# Fitting an antibody Fv to an archaeal nucleotidyltransferase domain

The target is a polymerase beta nucleotidyltransferase domain-containing protein from Candidatus Lokiarchaeota archaeon: MVDSKGLRSLNDIINQIKEDFSFISENPNILGVFLYGSTIYRAHHHRSDIDVCVVTKYKKLVKAYNYIMENLNRNIHEYDIRFFKGLPLKIQGEIMENGVLVVSKNKYELYEYLFPYRKKYEDWKFKITYCM

The starting binder pairs heavy-chain and light-chain variable domains: VH: EVQLVESGGDLVKPGGSLKLSCAASGFTISDYNISWVRQTPDKRLEWVATIIYVIDVTYYPDSVKGRFTISRDNAKNTLYLQMSSLKSEDSAMYYCARNYWRQSHGLGYWGQGTLVTVSA VL: DIVMTQSPSSLTVTAGEKVTMSCTSSQSLSLRRSGNSRLTWYQQKPGQPPKVLIYWGTTRASGVPDRFTGSGSGTDFTLTISSVQAEDLAVYYCQNNKPFSITFGGGTKLELK

Structure prediction before any mutation:
């Protein structure tokens, strides 16, 4: 629902992502979809991209990319779709700490996949804090 | 305002090399899929290179694969096309083009083009 | 590679007439989960770069007049101009947008009398 100022609620955005990305449940190599970035903290204007991170266990991201592009509907223009493995460590950490998991068929498998990245991020945070 | 400005087109001999530039303004070049498309004298359009930003992959048609390299310099907000082993059939107006949306289809923004002529 | 074939190569019509041009692809351009197709139509006016008219086979780009209609699906696509205007003098291209297989049709040149 868009209010009189053209803003959408966080719940409306989450529900749209759930609907648009529901097809990933049919692909065991796509582990989940996170909402992240400024959209979590602010009402979203219809012109702003919705930051979405896809977590995949495909070794080659081109396979995940092709799968998403073959299945996502015309709302694709509203999204900035990124792949977890291809993001900088700081952004990966932000997603793991503050992101909203919107779609996942198997949360256990997702969190098992993310575990080594979480460890790497915590080590990195420790080093930064120690040098400050 | 989105703008793309190509430069570096020239007259070169067969077998020669040329590097084209595309200066982007009004958007961050690393946030979009960006392509080179050429238009031959008979007005045919041919895609020649793309960077897919989300997976950081470049790809090319067979006609130029191994001879052309697309690249970018994010600090300068500039896209490049390095061309080598040039042939007469590479003669064309070369356009830099950006998708209308980040992952949507359709090249929504085009530069003015830069002319490449390959002649003995 | 996906071959895109456009016909006719040129048309000459009077302002106000309806114009139809076709584009066919050697492979289906349909998305798996919607009726939309990975097809884009472009207009290129003399001395200008191409401009998007229609994307997803049927959706007009922002600012494109209602007289432009994209139709068709799978392998057979049509661009229709319901009442041609003087400013519609251009070459029209279709484009396959399947990942890693981008190709253009040969174009249809529209001329006005």

Numbering runs sequentially along each chain. The target site combines a largely hydrophobic patch (L61, V62, Y65, M69, F83) with a charged cluster (D49, D80, R82), both met mainly by heavy-chain loops. Light-chain CDR-L1 reaches target F23, E26 and N71. All structures and binding effects are computed, and none has been measured.

## Round 1: light-chain A61E

Light-chain A61E is predicted to leave binding unaffected. Neither alanine nor glutamate at this CDR-L2 position makes lasting contact with the target. The starting sequence remains the working design.

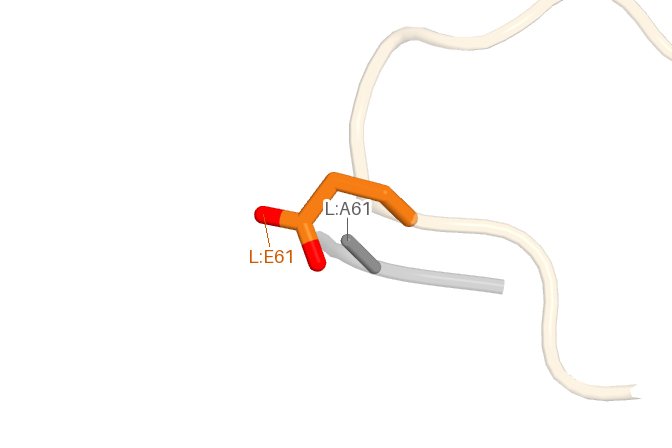
Light-chain A61E, old side chain gray and new orange, with no target residue (blue in other close-ups) near enough to draw. Dashes in these pictures mark polar contacts in a single prediction; the discussion ignores those that don't recur across predictions.

## Round 2: heavy-chain V54T

Heavy-chain V54T makes no real difference to modeled affinity. In CDR-H2, valine rests against target Y65 and F83, while the similarly sized but polar threonine keeps only F83. The mutation is set aside.

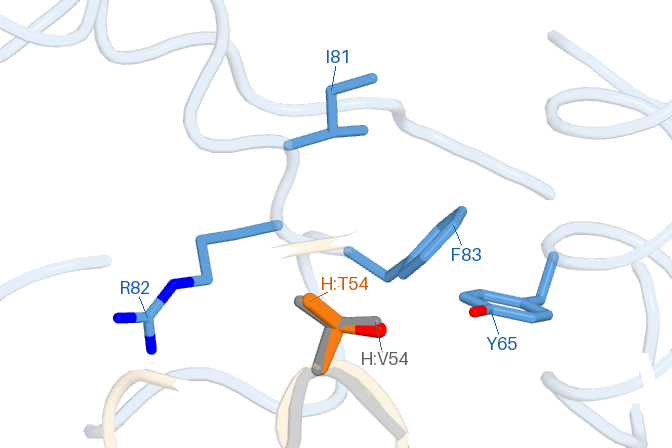
Heavy-chain V54T with target Y65, I81, R82 and F83.

## Round 3: heavy-chain V54A

Heavy-chain V54A increases predicted affinity. Alanine retains the contact with target Y65 but not F83. Heavy-chain H105 replaces N33 as the hydrogen-bond partner of Y65, and heavy-chain Q103 loses its bond to the target's I81 backbone. Since threonine changed little, smaller size may be what helps, letting the loops settle differently. V54A joins the working design.

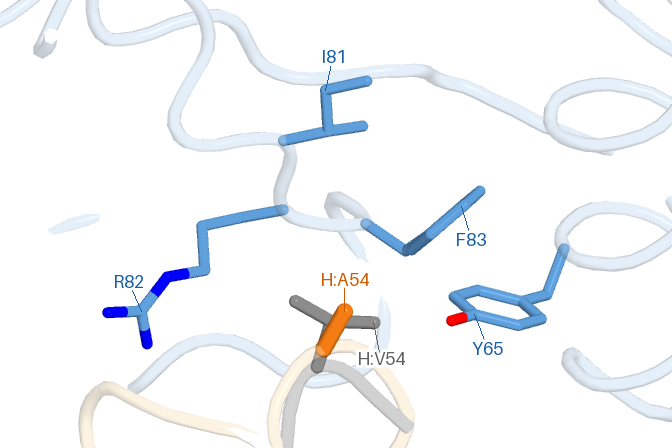
Heavy-chain V54A with target Y65, I81, R82 and F83.

## Round 4: heavy-chain A54M+R102L, light-chain F100Y

With heavy-chain A54M+R102L and light-chain F100Y, engagement is expected to be severely impaired. No reliable binding geometry emerges, so the new contacts are unknown. Previously, A54 touched target Y65, R102 formed salt bridges with target D49 and D80, and F100 covered target V62, Y65 and N66. Lost charge pairing or added bulk could be responsible. All three are discarded.

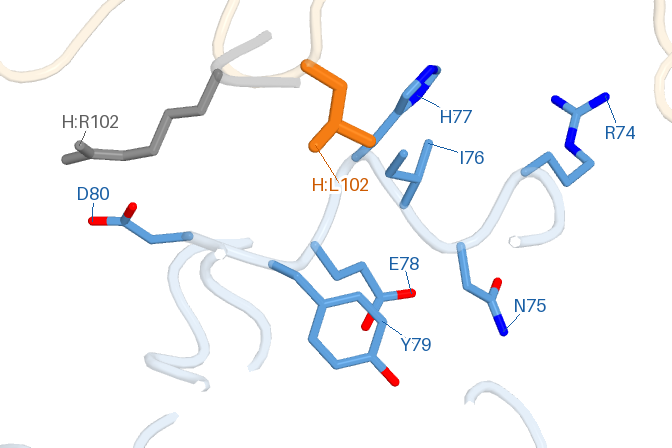
Heavy-chain R102L, overlaid on the earlier design's pose, with target residues R74 through D80.

## Round 5: light-chain R38L

With light-chain R38L, the target is predicted to be held more tightly. The CDR-L1 arginine hydrogen-bonded to the target's M69 backbone and paired with E70, whereas leucine makes no persistent contact. However, light-chain L31 now lies against E70, and heavy-chain N33 takes back the target Y65 bond from H105, while light-chain W56 leaves target H77. The benefit may come from this rearrangement. R38L is kept.

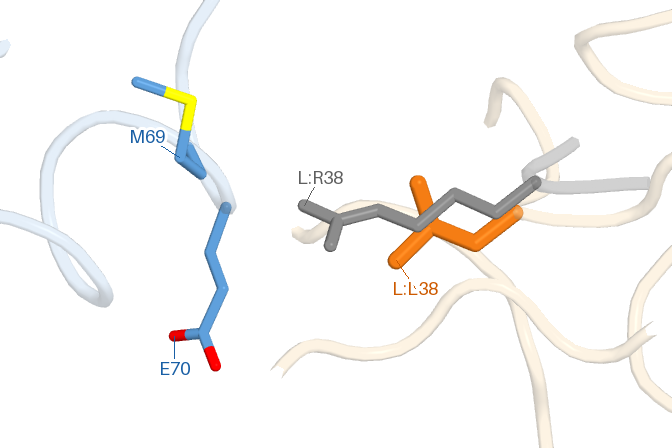
Light-chain R38L with target M69 and E70.

## Round 6: heavy-chain I55G, light-chain R32N+R33Y

Computed binding falls sharply with heavy-chain I55G and light-chain R32N+R33Y. The variant cannot be placed on the target with confidence. Glycine removes a side chain that spanned target L61, V62, Y65 and F83, and tyrosine cannot reproduce R33's salt bridge to target E26. R32 bonded to target E70 through its backbone, which asparagine could also do. The effects cannot be separated here, and none of the mutations is retained.

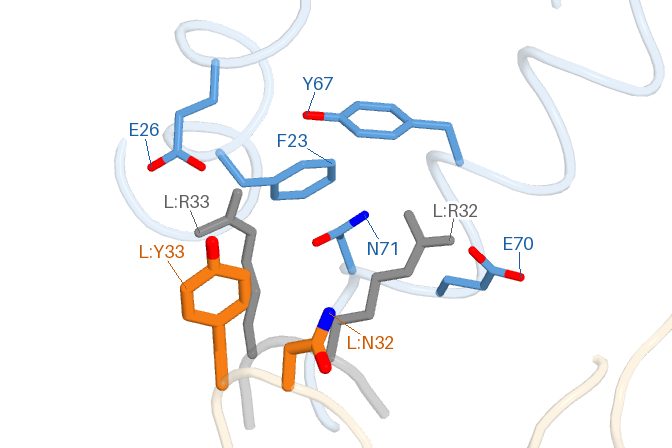
Light-chain R32N+R33Y, overlaid on the earlier design's pose, with target F23, E26, Y67, E70 and N71.

## Round 7: light-chain F100V

The prediction for light-chain F100V is essentially unchanged binding. The CDR-L3 ring lay against target V62, Y65 and N66, while valine only grazes V62 and N66. Heavy-chain V57 also loses V62. This packing appears dispensable, but the working design keeps phenylalanine.

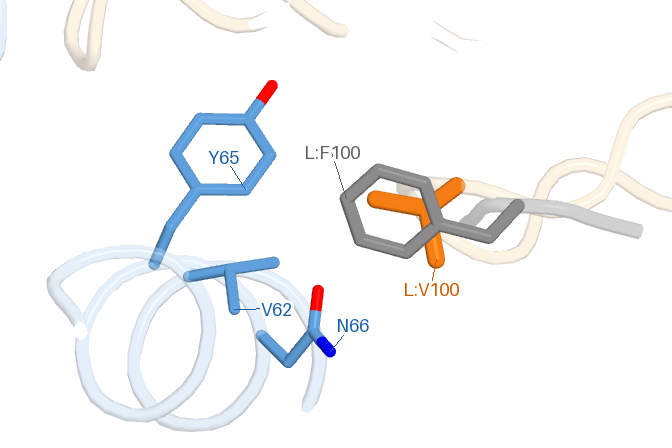
Light-chain F100V with target V62, Y65 and N66.

## Round 8: heavy-chain T58S+Y59F, light-chain A61E

Heavy-chain T58S+Y59F with light-chain A61E gives a gain in modeled affinity. Positions 58 and 61 have no stable target contact before or after. F59, lacking tyrosine's hydroxyl, newly meets the nonpolar target V62. In CDR-H3, W101 gains contact with target I76, and Q103 hydrogen-bonds to the backbone of target I76 and Y79. A61E alone was neutral earlier, but no single mutation can be credited. All three are carried forward.

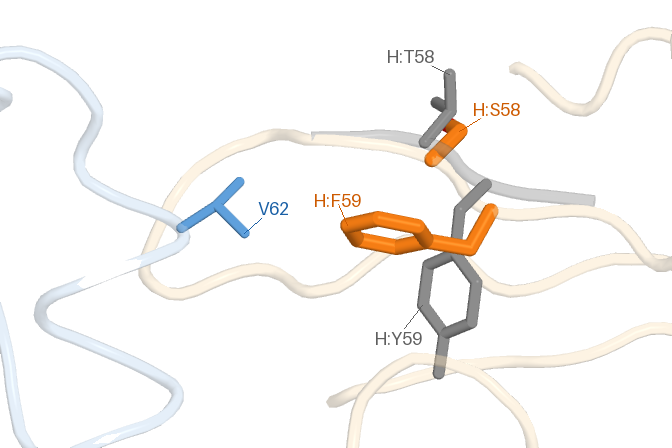
Heavy-chain T58S+Y59F with target V62.

## Round 9: heavy-chain I52V+Y53W, light-chain S34T

Heavy-chain I52V+Y53W with light-chain S34T greatly decreases predicted affinity. V52 still meets target Y65, and T34 sits more firmly against target N73. W53 touches target D80 and R82 but lacks tyrosine's hydrogen bond to D80. Heavy-chain R102 loses its packing against D80, and CDR-L1 loses hydrogen bonds to target E70 and N71. These combined losses plausibly outweigh the new packing. The set is dropped.

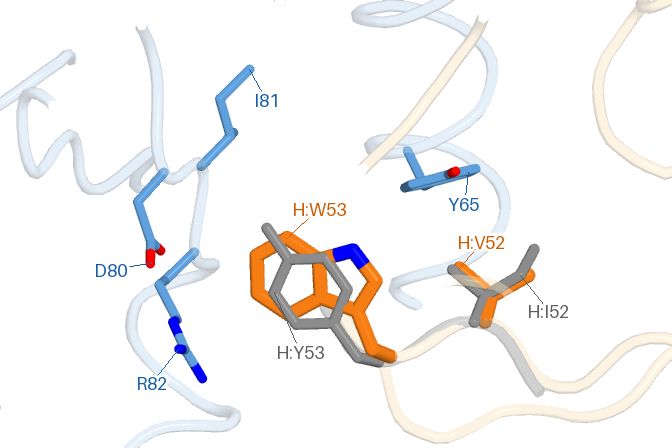
Heavy-chain I52V+Y53W with target Y65, D80, I81 and R82.

## Round 10: heavy-chain F59V

If the binder takes on heavy-chain F59V, engagement is expected to be preserved. Valine gives up the contact with target V62, suggesting that this contact alone does not explain the gain in round 8. F59 stays.

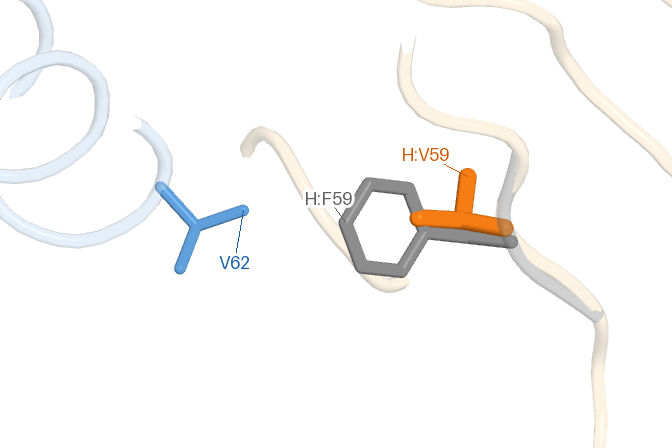
Heavy-chain F59V with target V62.

## Round 11: heavy-chain R102F

With heavy-chain R102F, the modeled hold on the target is much weaker. The CDR-H3 arginine paired with target D49 and D80. Phenylalanine instead lies against target Y65, M69 and I76, while heavy-chain W101 and Q103 lose I76. Hydrophobic contact apparently cannot repay the lost salt bridges and displaced neighbors, a reading consistent with round 4. Arginine is retained.

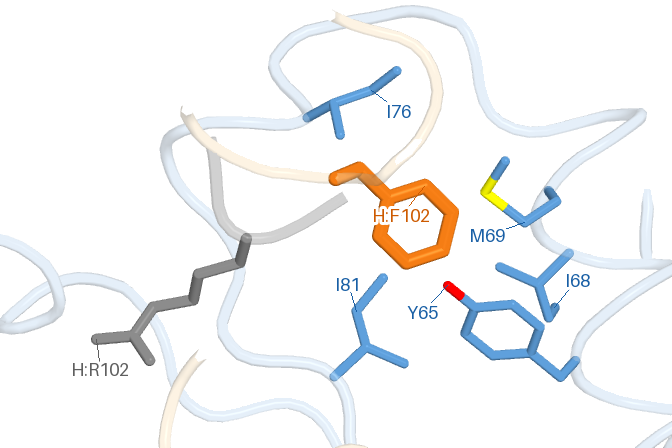
Heavy-chain R102F, the old binder overlaid on the new pose, with target Y65, I68, M69, I76 and I81.

## Round 12: light-chain R32N

Predicted binding stays put with light-chain R32N. Asparagine preserves the backbone bond to target E70 and the contact with N71, adding hydrogen bonds to N71 and N73 without evident benefit. This points toward heavy-chain I55G, light-chain R33Y or both as the trouble in round 6. The working design keeps R32.

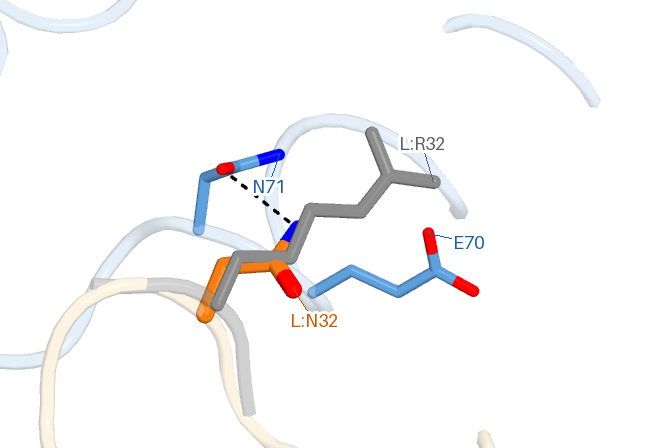
Light-chain R32N with target E70 and N71.

## Round 13: heavy-chain N33Y

The computed result for heavy-chain N33Y is far poorer binding. The CDR-H1 asparagine hydrogen-bonded to target Y65, which tyrosine merely brushes. Heavy-chain W101 loses its contact with target I76, and Q103 its bond to that residue's backbone, so the larger ring may disturb CDR-H3. N33 remains.

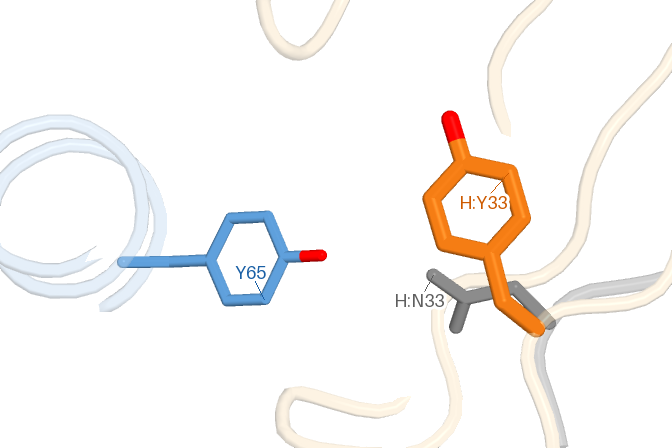
Heavy-chain N33Y with target Y65.

## Round 14: heavy-chain Y53R

Heavy-chain Y53R brings a loss in predicted affinity. Tyrosine hydrogen-bonded to target D80 and leaned against R82. Arginine forms a salt bridge with D80 but puts positive charge beside R82, whose salt bridge to heavy-chain D31 disappears. These costs seem to exceed the gain, even though heavy-chain R102 no longer sits close to R82. Y53 is kept.

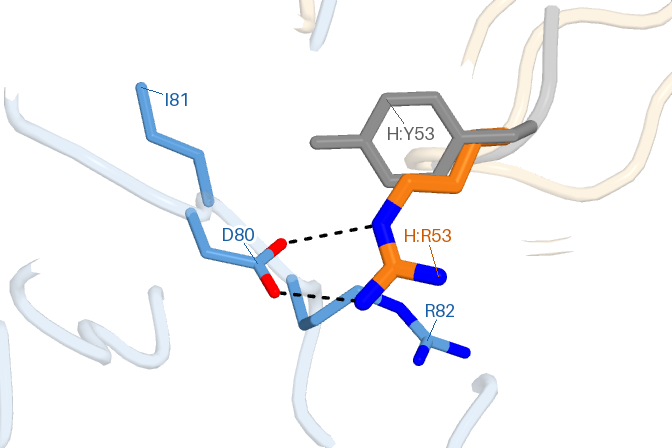
Heavy-chain Y53R with target D80, I81 and R82.

## The resulting design

The best design carries heavy-chain V54A+T58S+Y59F and light-chain R38L+A61E, and is predicted to bind far better than the starting Fv.

Its sequence is: VH: EVQLVESGGDLVKPGGSLKLSCAASGFTISDYNISWVRQTPDKRLEWVATIIYAIDVSFYPDSVKGRFTISRDNAKNTLYLQMSSLKSEDSAMYYCARNYWRQSHGLGYWGQGTLVTVSA VL: DIVMTQSPSSLTVTAGEKVTMSCTSSQSLSLRRSGNSLLTWYQQKPGQPPKVLIYWGTTRESGVPDRFTGSGSGTDFTLTISSVQAEDLAVYYCQNNKPFSITFGGGTKLELK

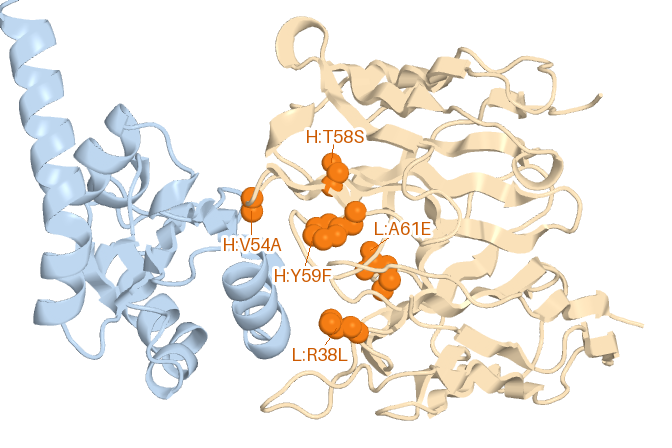
The final complex, target pale blue and binder pale orange, with side chains that differ from the start as orange spheres.

## What this target wants from a binder

At the target's charged cluster, the predictions favor arginine at heavy-chain 102 to pair with D49 and D80, and tyrosine at heavy-chain 53 to bond with D80 without repelling R82. Around target Y65, they favor a compact hydrogen-bonding asparagine at heavy-chain 33 and a small alanine at 54. Hydrophobic heavy-chain I55 and cationic light-chain R33 look worth preserving, although neither was changed alone.

Leucine is preferred to arginine at light-chain 38, while light-chain 32 and 100 and heavy-chain 59 tolerate the single substitutions tried. The predictions argue against a hydrophobic residue at heavy-chain 102, a bulky ring at heavy-chain 33, and added positive charge beside target R82.